# Fitting a two-helix minibinder to a DUF985 protein

The surface this minibinder covers, on a DUF985 domain-containing protein from Desulfovibrio, has two characters. One part is built largely from prolines and aromatic rings, and beside it lies a positively charged stretch of arginines and lysines. All structures and binding effects described here are computed predictions, not experimental measurements.

Target sequence: MPLAALHATKILMNPEELIAHFTLAPHPEGGFYRRTYCSSGTIPQAALPSGFAGPRPFGTAILFLLREGDYSRLHRIRQDEIWHFYLGGPLRLALLGPDGAAREVMLGQNPLDGQHLQYAVPAGFWFGATPCPGSGFSLAGCTVSPGFDFADLKLGRRKELLTAFPAAAACIREFCPAKDSETDR

Starting binder, 68 residues: LSEELQWQMKGTMKVIQDEIDDVKKDIAELNDDDDDDDDDDDLEAYLADLEYAYRMPAEFFDYVKQQQ

Structure prediction before any mutation:
């Protein structure tokens, strides 16, 4: 096999081909996703915690892809969300809990180097993500229980989050970016 | 085009549209106060990102239909 053919095979795993292959659509928070599972069973609203506006599936799962330079904007959902690392380079997962502290974990393929294969974001946390520099892309799974509904999603607002979480300003500025001054560009 | 993908795309566009509407309202309230250009710039940058993101589901939907 010629060396050029081996090189072309390696290139076929680029993020645009994965987006097309899995039919990953844009997500409101950023990145590209496809829901791959939604349980046929439902939890009635009366059996859910307060704040849910209706019944929910038992669980849902998506594939979620971020290209290098893409952000999952800080957002919050009413459920726990488990991230499962699948393919690509390491992924930064940023969290803001109710204690006002910012934390980051690394998802990736190297668990002996402190990268998580799987990480649970507790309900009510603000969270966002971006691939590390040099990753090319990151592909993860996200599972949500009770199952996800768009009514449960809130996108982060930079100024509101800076007011609520003053000690996390650096995290908020990165994961809720603002346009730089045009004079600096 | 599957019903599941249509549901997903419509849900995404609704979330984005609702956020666009809220940001436009906030921008209008800041302009009434005639204060702080930095706050307006942040919201206008976010609005531009949202408007770009709103068009991507429609373009993706058209692409998937062409593959049918």
């Amino acid at each position: 096999m010629p060396l050029a053919a081996l090189h072309a095979t390696k290139i076929l795993m680029n993020p645009e081909e994965l987006i097309a292959h899995f039919t990953l659509a844009p997500h409101p928070e950023g990145g590209f996703y496809r829901r791959t599972y939604c349980s046929s069973g439902t939890i009635p609203q009366a059996a859910l915690p307060s704040g849910f506006a209706g019944p929910r599936p038992f669980g849902t799962a998506i594939l979620f892809l971020l290209r290098e330079g893409d952000y999952s904007r800080l957002h919050r959902i009413r459920q726990d969300e488990i991230w499962h690392f699948y393919l690509g380079g390491p992924l930064r997962l940023a969290l803001l809990g109710p204690d006002g502290a910012a934390r980051e974990v690394m998802l990736g393929q190297n668990p002996l180097d402190g990268q998580h294969l799987q990480y649970a974001v507790p309900a009510g946390f603000w969270f966002g993500a971006t691939p590390c520099p040099g990753s090319g892309f990151s592909l993860a799974g996200c599972t949500v229980s009770p199952g996800f509904d768009f009514a449960d999603l809130k996108l982060g607002r930079r100024k509101e989050l800076l007011t609520a979480f003053p000690a996390a300003a650096a995290c908020i500025r990165e994961f809720c970016p603002a346009k730089d001054s045009e004079t600096d560009r | 085009l599957s019903e599941e993908l249509q549901w997903q795309m419509k849900g995404t566009m609704k979330v984005i549209q609702d956020e666009i509407d809220d940001v436009k309202k906030d921008i209008a309230e800041l302009n009434d106060d005639d204060d702080d250009d930095d706050d307006d710039d942040d919201l206008e940058a976010y609005l531009a990102d949202l408007e770009y993101a709103y068009r991507m589901p429609a373009e993706f939907f058209d692409y998937v239909k062409q593959q049918q």

On the binder's first helix, Glu4 pairs with target Arg35, Trp7 lies against target Arg35 and Phe150, and Thr12, Val15 and Ile16 gather around target Pro28. The second helix runs from target Arg157, Arg158 and Lys159 back to target Ala25 and Pro26. Each trial mutates the current lead, the best binder so far.

## The first helix and its neighbors

Trial 1 puts tyrosine in place of Leu5, glutamate in place of Gln8 and leucine in place of Phe60, and the predicted verdict on binding is unfavorable. Gln8 normally hydrogen-bonds to the backbone of target Tyr33 and Arg35, Phe60 covers target Thr23, Ala25 and Pro26, and Leu5 only grazes the surface. Glutamate lacks glutamine's hydrogen-bond donor, which may matter, but the variant has no reliable bound structure to check.

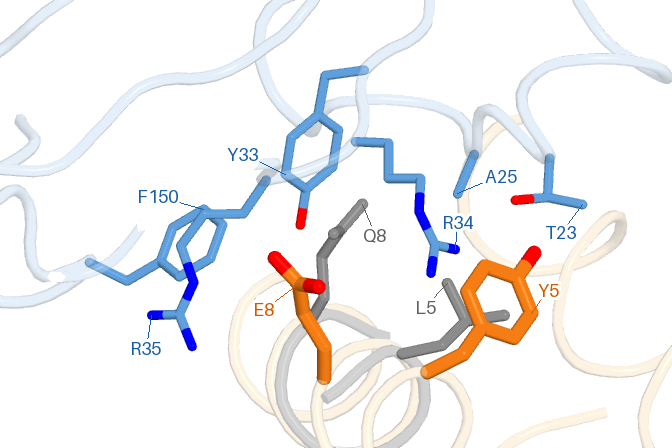
Glutamate in place of Gln8 and tyrosine in place of Leu5 near target Thr23, Tyr33 and Arg35, with old side chains gray, new ones orange and target residues blue. Throughout, dashed lines are the polar contacts of just the one model drawn; the discussion ignores those that don't recur across predictions.

Trial 2, glutamate in place of Ala28, is probably a neutral change by prediction. Neither side chain keeps up any contact with the target, and the starting design remains the current lead.

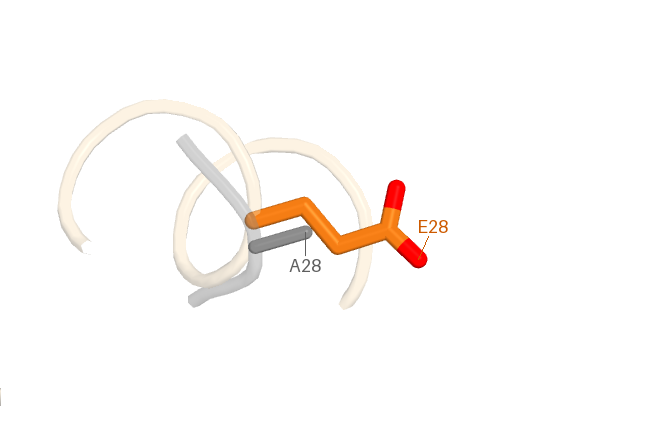
Glutamate in place of Ala28, with no target residue close enough to draw.

In trial 3, isoleucine in place of Val15, valine in place of Ile16 and serine in place of Tyr46 are expected to leave a weaker binder. In the current lead, the first two positions meet target Pro28, Val15 also touches target Phe150, and Tyr46 rests on target Arg73 and Arg157. The variant cannot be placed with confidence, so a poorer fit at the proline and the missing ring are both possible causes.

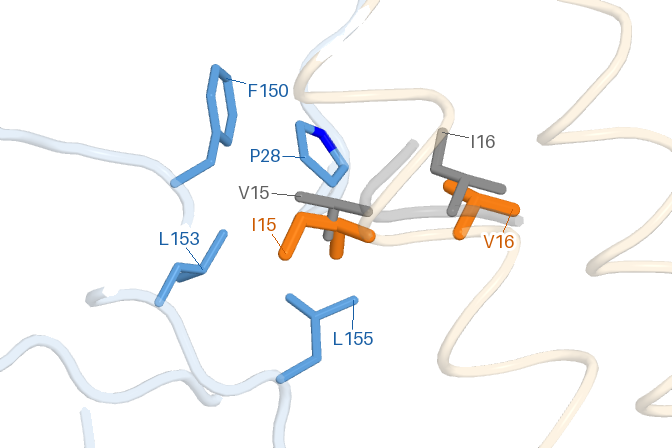
Isoleucine in place of Val15 and valine in place of Ile16, near target Pro28, Phe150, Leu153 and Leu155.

Trial 4 brings asparagine in place of Gly11, glycine in place of Glu19 and phenylalanine in place of Tyr46. The predicted outcome is a large loss of affinity, with no dependable pose. Gly11 skims target Phe150, where asparagine may lack room. Glycine cannot reproduce Glu19's salt bridge to target Arg157 and tends to loosen helices, while phenylalanine drops Tyr46's hydroxyl. These effects cannot be separated here.

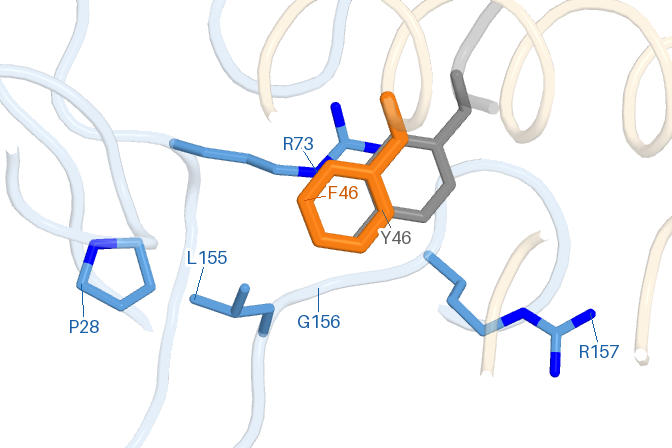
Phenylalanine in place of Tyr46, near target Arg73, Leu155 and Arg157.

The trial 5 variant, with glutamate in place of Gln8, methionine in place of Thr12 and alanine in place of Lys25, shows much poorer predicted binding. Lys25 has no lasting target contact, so suspicion falls on Gln8, with its backbone hydrogen bonds, and Thr12, which touches target Pro28 and hydrogen-bonds to target Tyr33. Where the new side chains would sit is uncertain.

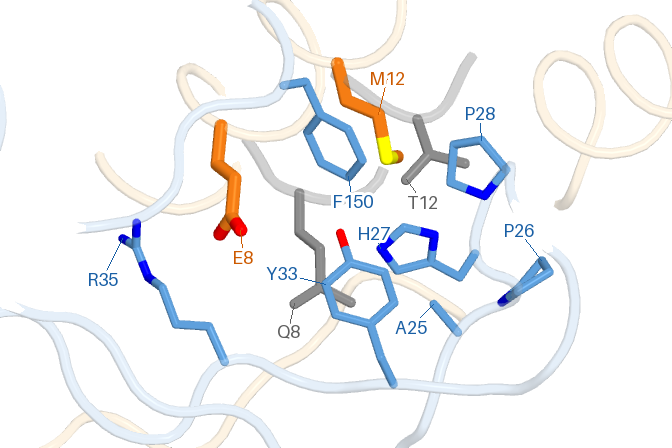
Methionine in place of Thr12 and glutamate in place of Gln8, near target Pro28, Tyr33 and Arg35.

## Along the second helix

For trial 6, glutamate in place of Tyr46 and phenylalanine in place of Leu50, the computed verdict is favorable. Where tyrosine simply leaned on target Arg73 and Arg157, Glu46 forms salt bridges with both and hydrogen-bonds to the backbone of target Arg158. Leu50 had no regular partner, but Phe50 reaches target Arg73, Leu155 and Arg157. The pair plausibly offers these arginines both a countercharge and a ring to lie against.

Elsewhere, Val15 gains target Leu153 and Leu155, Glu19 switches its salt bridge from target Arg157 to Lys154, and Thr12 loses its hydrogen bond. Both mutations enter the current lead.

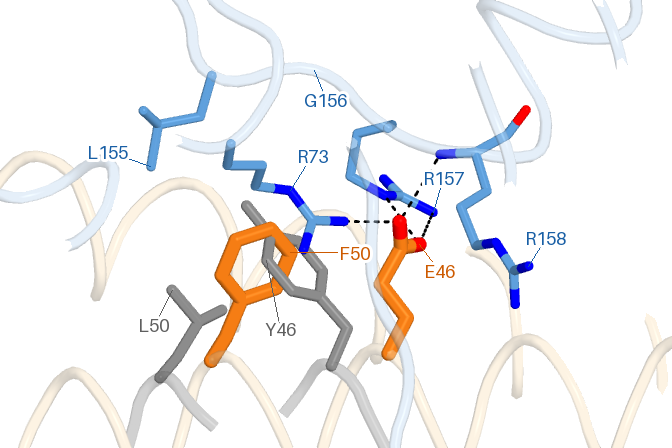
Glutamate in place of Tyr46 and phenylalanine in place of Leu50, near target Arg73, Leu155, Arg157 and Arg158.

Trial 7, lysine in place of Met56, is modelled as probably neutral. Lysine's long carbon chain keeps methionine's contact with target Pro26, though not with target Phe32, and Thr12 regains its hydrogen bond. The mutation is not adopted in this trial.

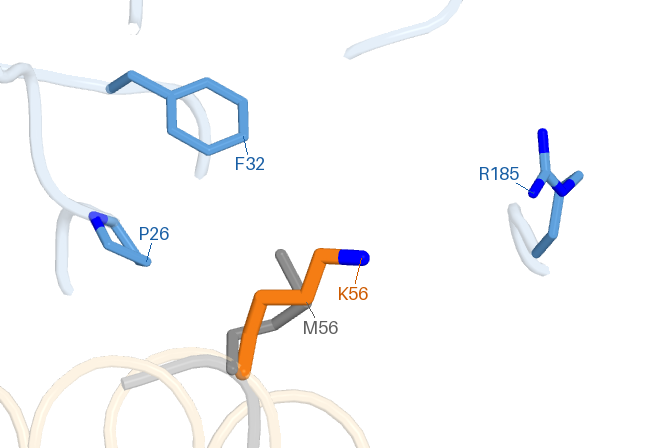
Lysine in place of Met56, near target Pro26, Phe32 and Arg185.

## Around the target's Pro26 and Pro28

In trial 8, leucine in place of Thr12 and glutamate in place of Asp26 are predicted to leave a far weaker binder. Glu26 keeps the aspartate's salt bridge to target Arg157. Leu12 extends beyond target Pro28 to His27 and Phe150, but Val15 loses that proline and Gln8 loses its backbone hydrogen bond to target Tyr33. The larger side chain may make its contacts at its neighbors' expense.

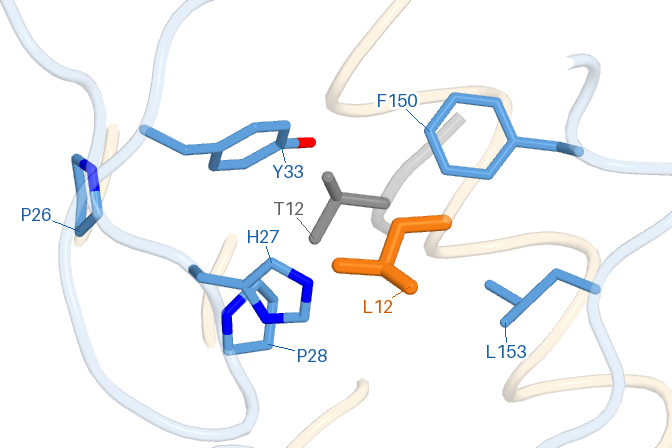
Leucine in place of Thr12, near target His27, Pro28, Tyr33 and Phe150.

Trial 9 has valine in place of Thr12 and isoleucine in place of Pro57. The prediction is a large drop in affinity. Val12 adds contacts with target Tyr33 and Phe150, and Ile57 sits more fully on target Pro26, yet Gln8 loses both backbone hydrogen bonds. Valine is about threonine's size, so if position 12 is responsible, bulk alone is unlikely to be the reason.

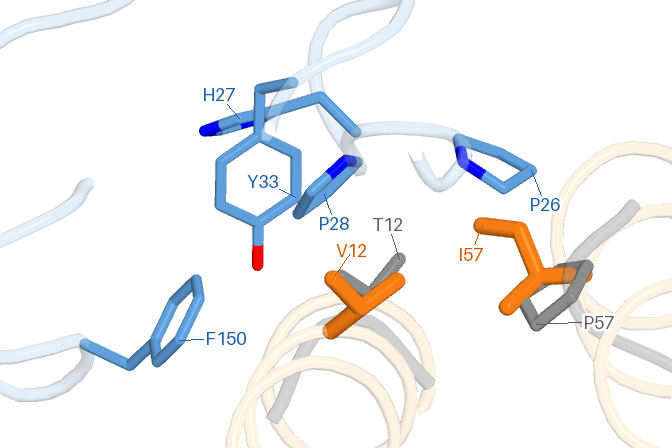
Valine in place of Thr12 and isoleucine in place of Pro57, near target Pro26, Pro28, Tyr33 and Phe150.

With proline in place of Glu4, tryptophan in place of Val15 and leucine in place of Ala45, the trial 10 variant shows much poorer modelled binding. No trustworthy complex emerges. Proline cannot keep the salt bridge to target Arg35, and tryptophan may overfill Val15's space among target Pro28, Phe150, Leu153 and Leu155. Ala45 only brushes the target's loop around Lys179.

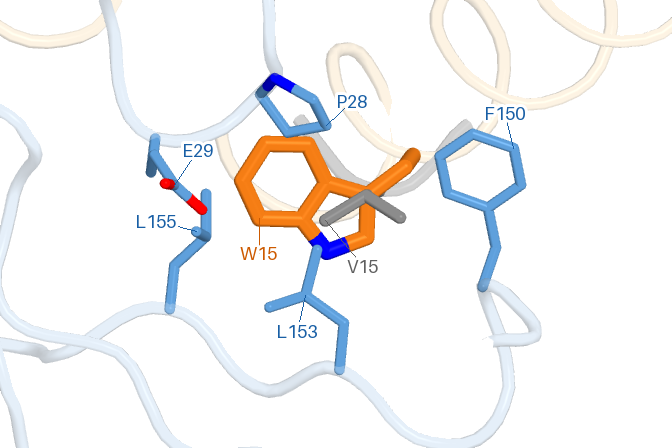
Tryptophan in place of Val15, laid onto the earlier design's pose near target Pro28, Phe150, Leu153 and Leu155.

Looking at trial 11, alanine in place of Pro57, the predicted verdict is favorable. Proline hardly reaches target Pro26, whereas alanine settles against it. Met56 loses that contact, but Trp7 gains target Phe148 and Phe61 gains target Ala25. Alanine restores a backbone hydrogen-bond donor, so a more regular second helix may explain the gain. Ala57 joins the current lead.

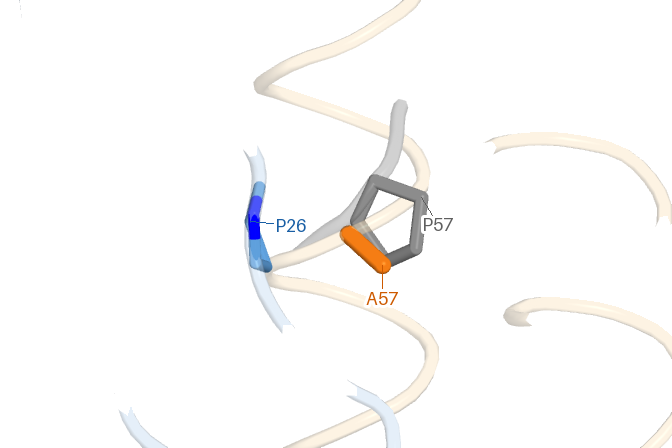
Alanine in place of Pro57, beside target Pro26.

Trial 12, methionine in place of Thr12 and aspartate in place of Leu43, is computed to be probably a much worse binder. Asp43 turns a glancing contact into salt bridges with target Arg157 and Lys159, and Met12 spreads from target Pro28 onto Pro26, His27, Tyr33 and Phe150. However, Glu4 and Trp7 stop packing against target Arg35, and Leu5 leaves target Thr23. Methionine may be levering the start of the helix away.

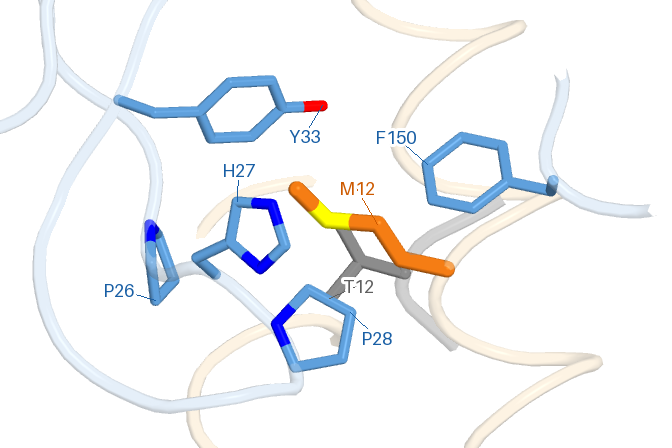
Methionine in place of Thr12, near target Pro26, His27, Pro28, Tyr33 and Phe150.

In trial 13, leucine in place of Ile16, asparagine in place of Glu19 and lysine in place of Met56 are expected to make a stronger binder. Leu16 still meets target Pro28, Asn19 keeps target Leu155 but gives up the salt bridge to target Lys154, and position 56 still only skims target Pro26. These contacts do not explain the gain. All three mutations pass into the current lead.

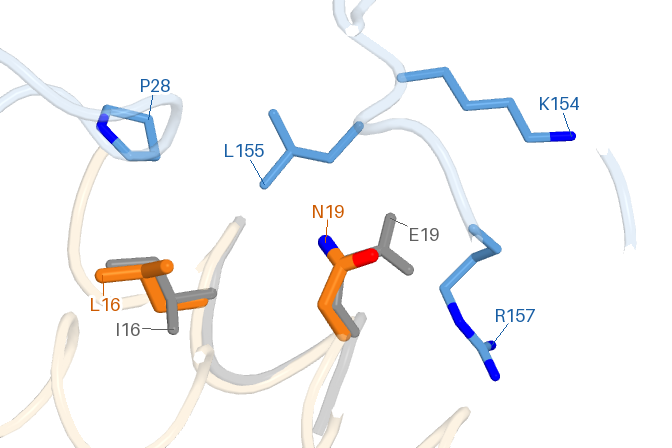
Asparagine in place of Glu19 and leucine in place of Ile16, near target Pro28, Lys154, Leu155 and Arg157.

## The edges near the target's Arg35 and Arg157

Trial 14 combines aspartate in place of Glu4, lysine in place of Glu29 and asparagine in place of Asp33. The predicted outcome is essentially no change in affinity. The shorter acid still pairs with target Arg35, and the other two positions hold no consistent contact before or after.

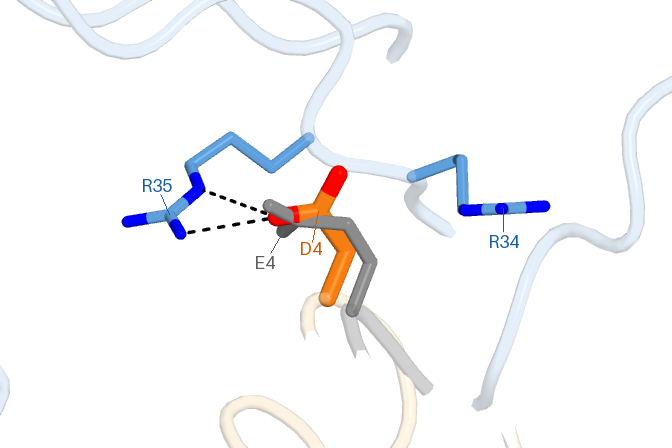
Aspartate in place of Glu4, near target Arg34 and Arg35.

The trial 15 variant, with alanine in place of Val23, shows about the same computed binding. Valine rests on target Arg157 and alanine scarcely reaches it, suggesting that this contact contributes little.

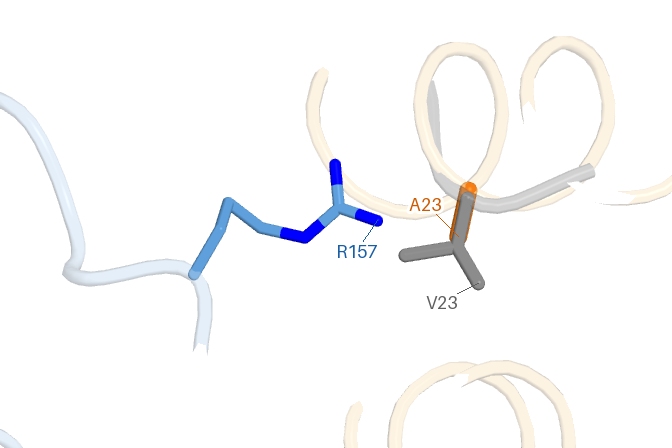
Alanine in place of Val23, beside target Arg157.

For trial 16, aspartate in place of Glu4, glycine in place of Asp34 and tyrosine in place of Phe61, the modelled verdict is neutral. The salt bridge to target Arg35 survives, and the binder's loop position 34 stays unengaged. Tyr61 lets go of target Ala25 and Ala57 of target Pro26, perhaps offset by new contacts such as Met9 on target Ala25 and Phe50 on target Leu155.

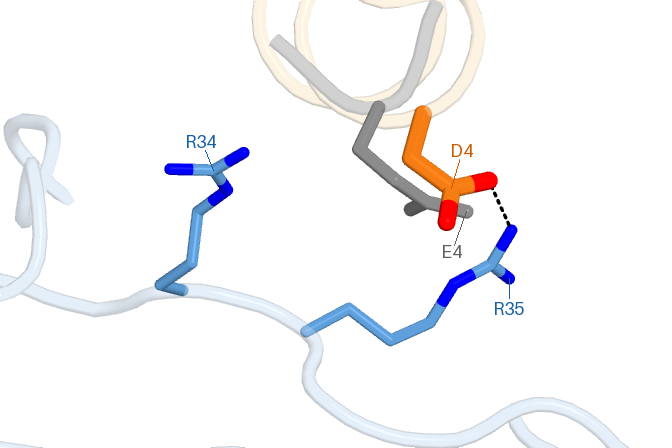
Aspartate in place of Glu4, with target Arg34 and Arg35.

Trial 17, alanine in place of Val23 and asparagine in place of Asp33, is predicted to be probably neutral. Contact with target Arg157 again thins, and the binder's loop residue has no steady partner in either form. Like the three before it, this trial leaves the current lead unchanged.

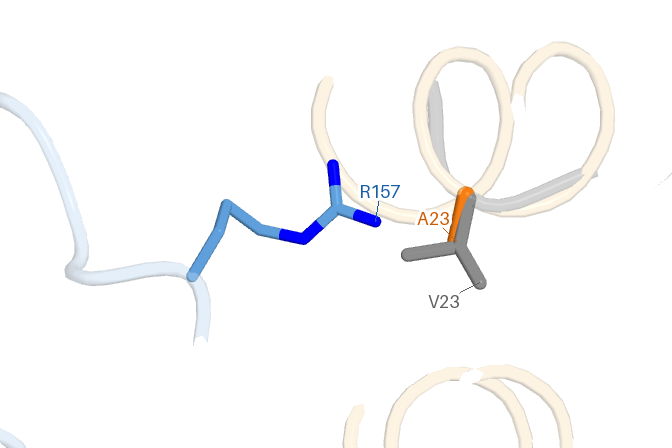
Alanine in place of Val23, with target Arg157.

## What the target wants from a binder

The best design is the one from trial 13, predicted to bind far better than the start. It carries Leu16, Asn19, Glu46, Phe50, Lys56 and Ala57.

Final binder: LSEELQWQMKGTMKVLQDNIDDVKKDIAELNDDDDDDDDDDDLEAELADFEYAYRKAAEFFDYVKQQQ

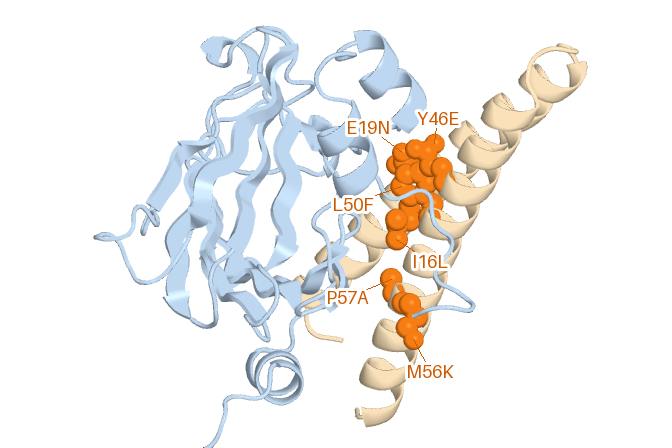
The whole final complex, with the target pale blue, the binder pale orange and side chains that differ from the start as orange spheres.

On the first helix, the predictions favor Gln8 bonding to the target backbone, the ring of Trp7 against target Arg35, Phe148 and Phe150, and threonine at 12, valine at 15 and an aliphatic residue at 16 around target Pro28. On the second, they favor an acid at 46 together with an aromatic ring at 50, facing target Arg73 and Arg157, with binder aspartates pairing with the surrounding positive charges. Alanine suits position 57 better than proline, the only gain traced to a single mutation, and Phe60 covers the target's strand nearby.

The predictions tolerate a shorter acid at 4, alanine at 23 and the tested changes away from the interface. They argue against glutamate at 8, larger residues at 15 and hydrophobic replacements for Thr12, although each was tried only alongside other mutations. Above all, they favor keeping the first helix seated over adding contacts that cost it the ones it already has.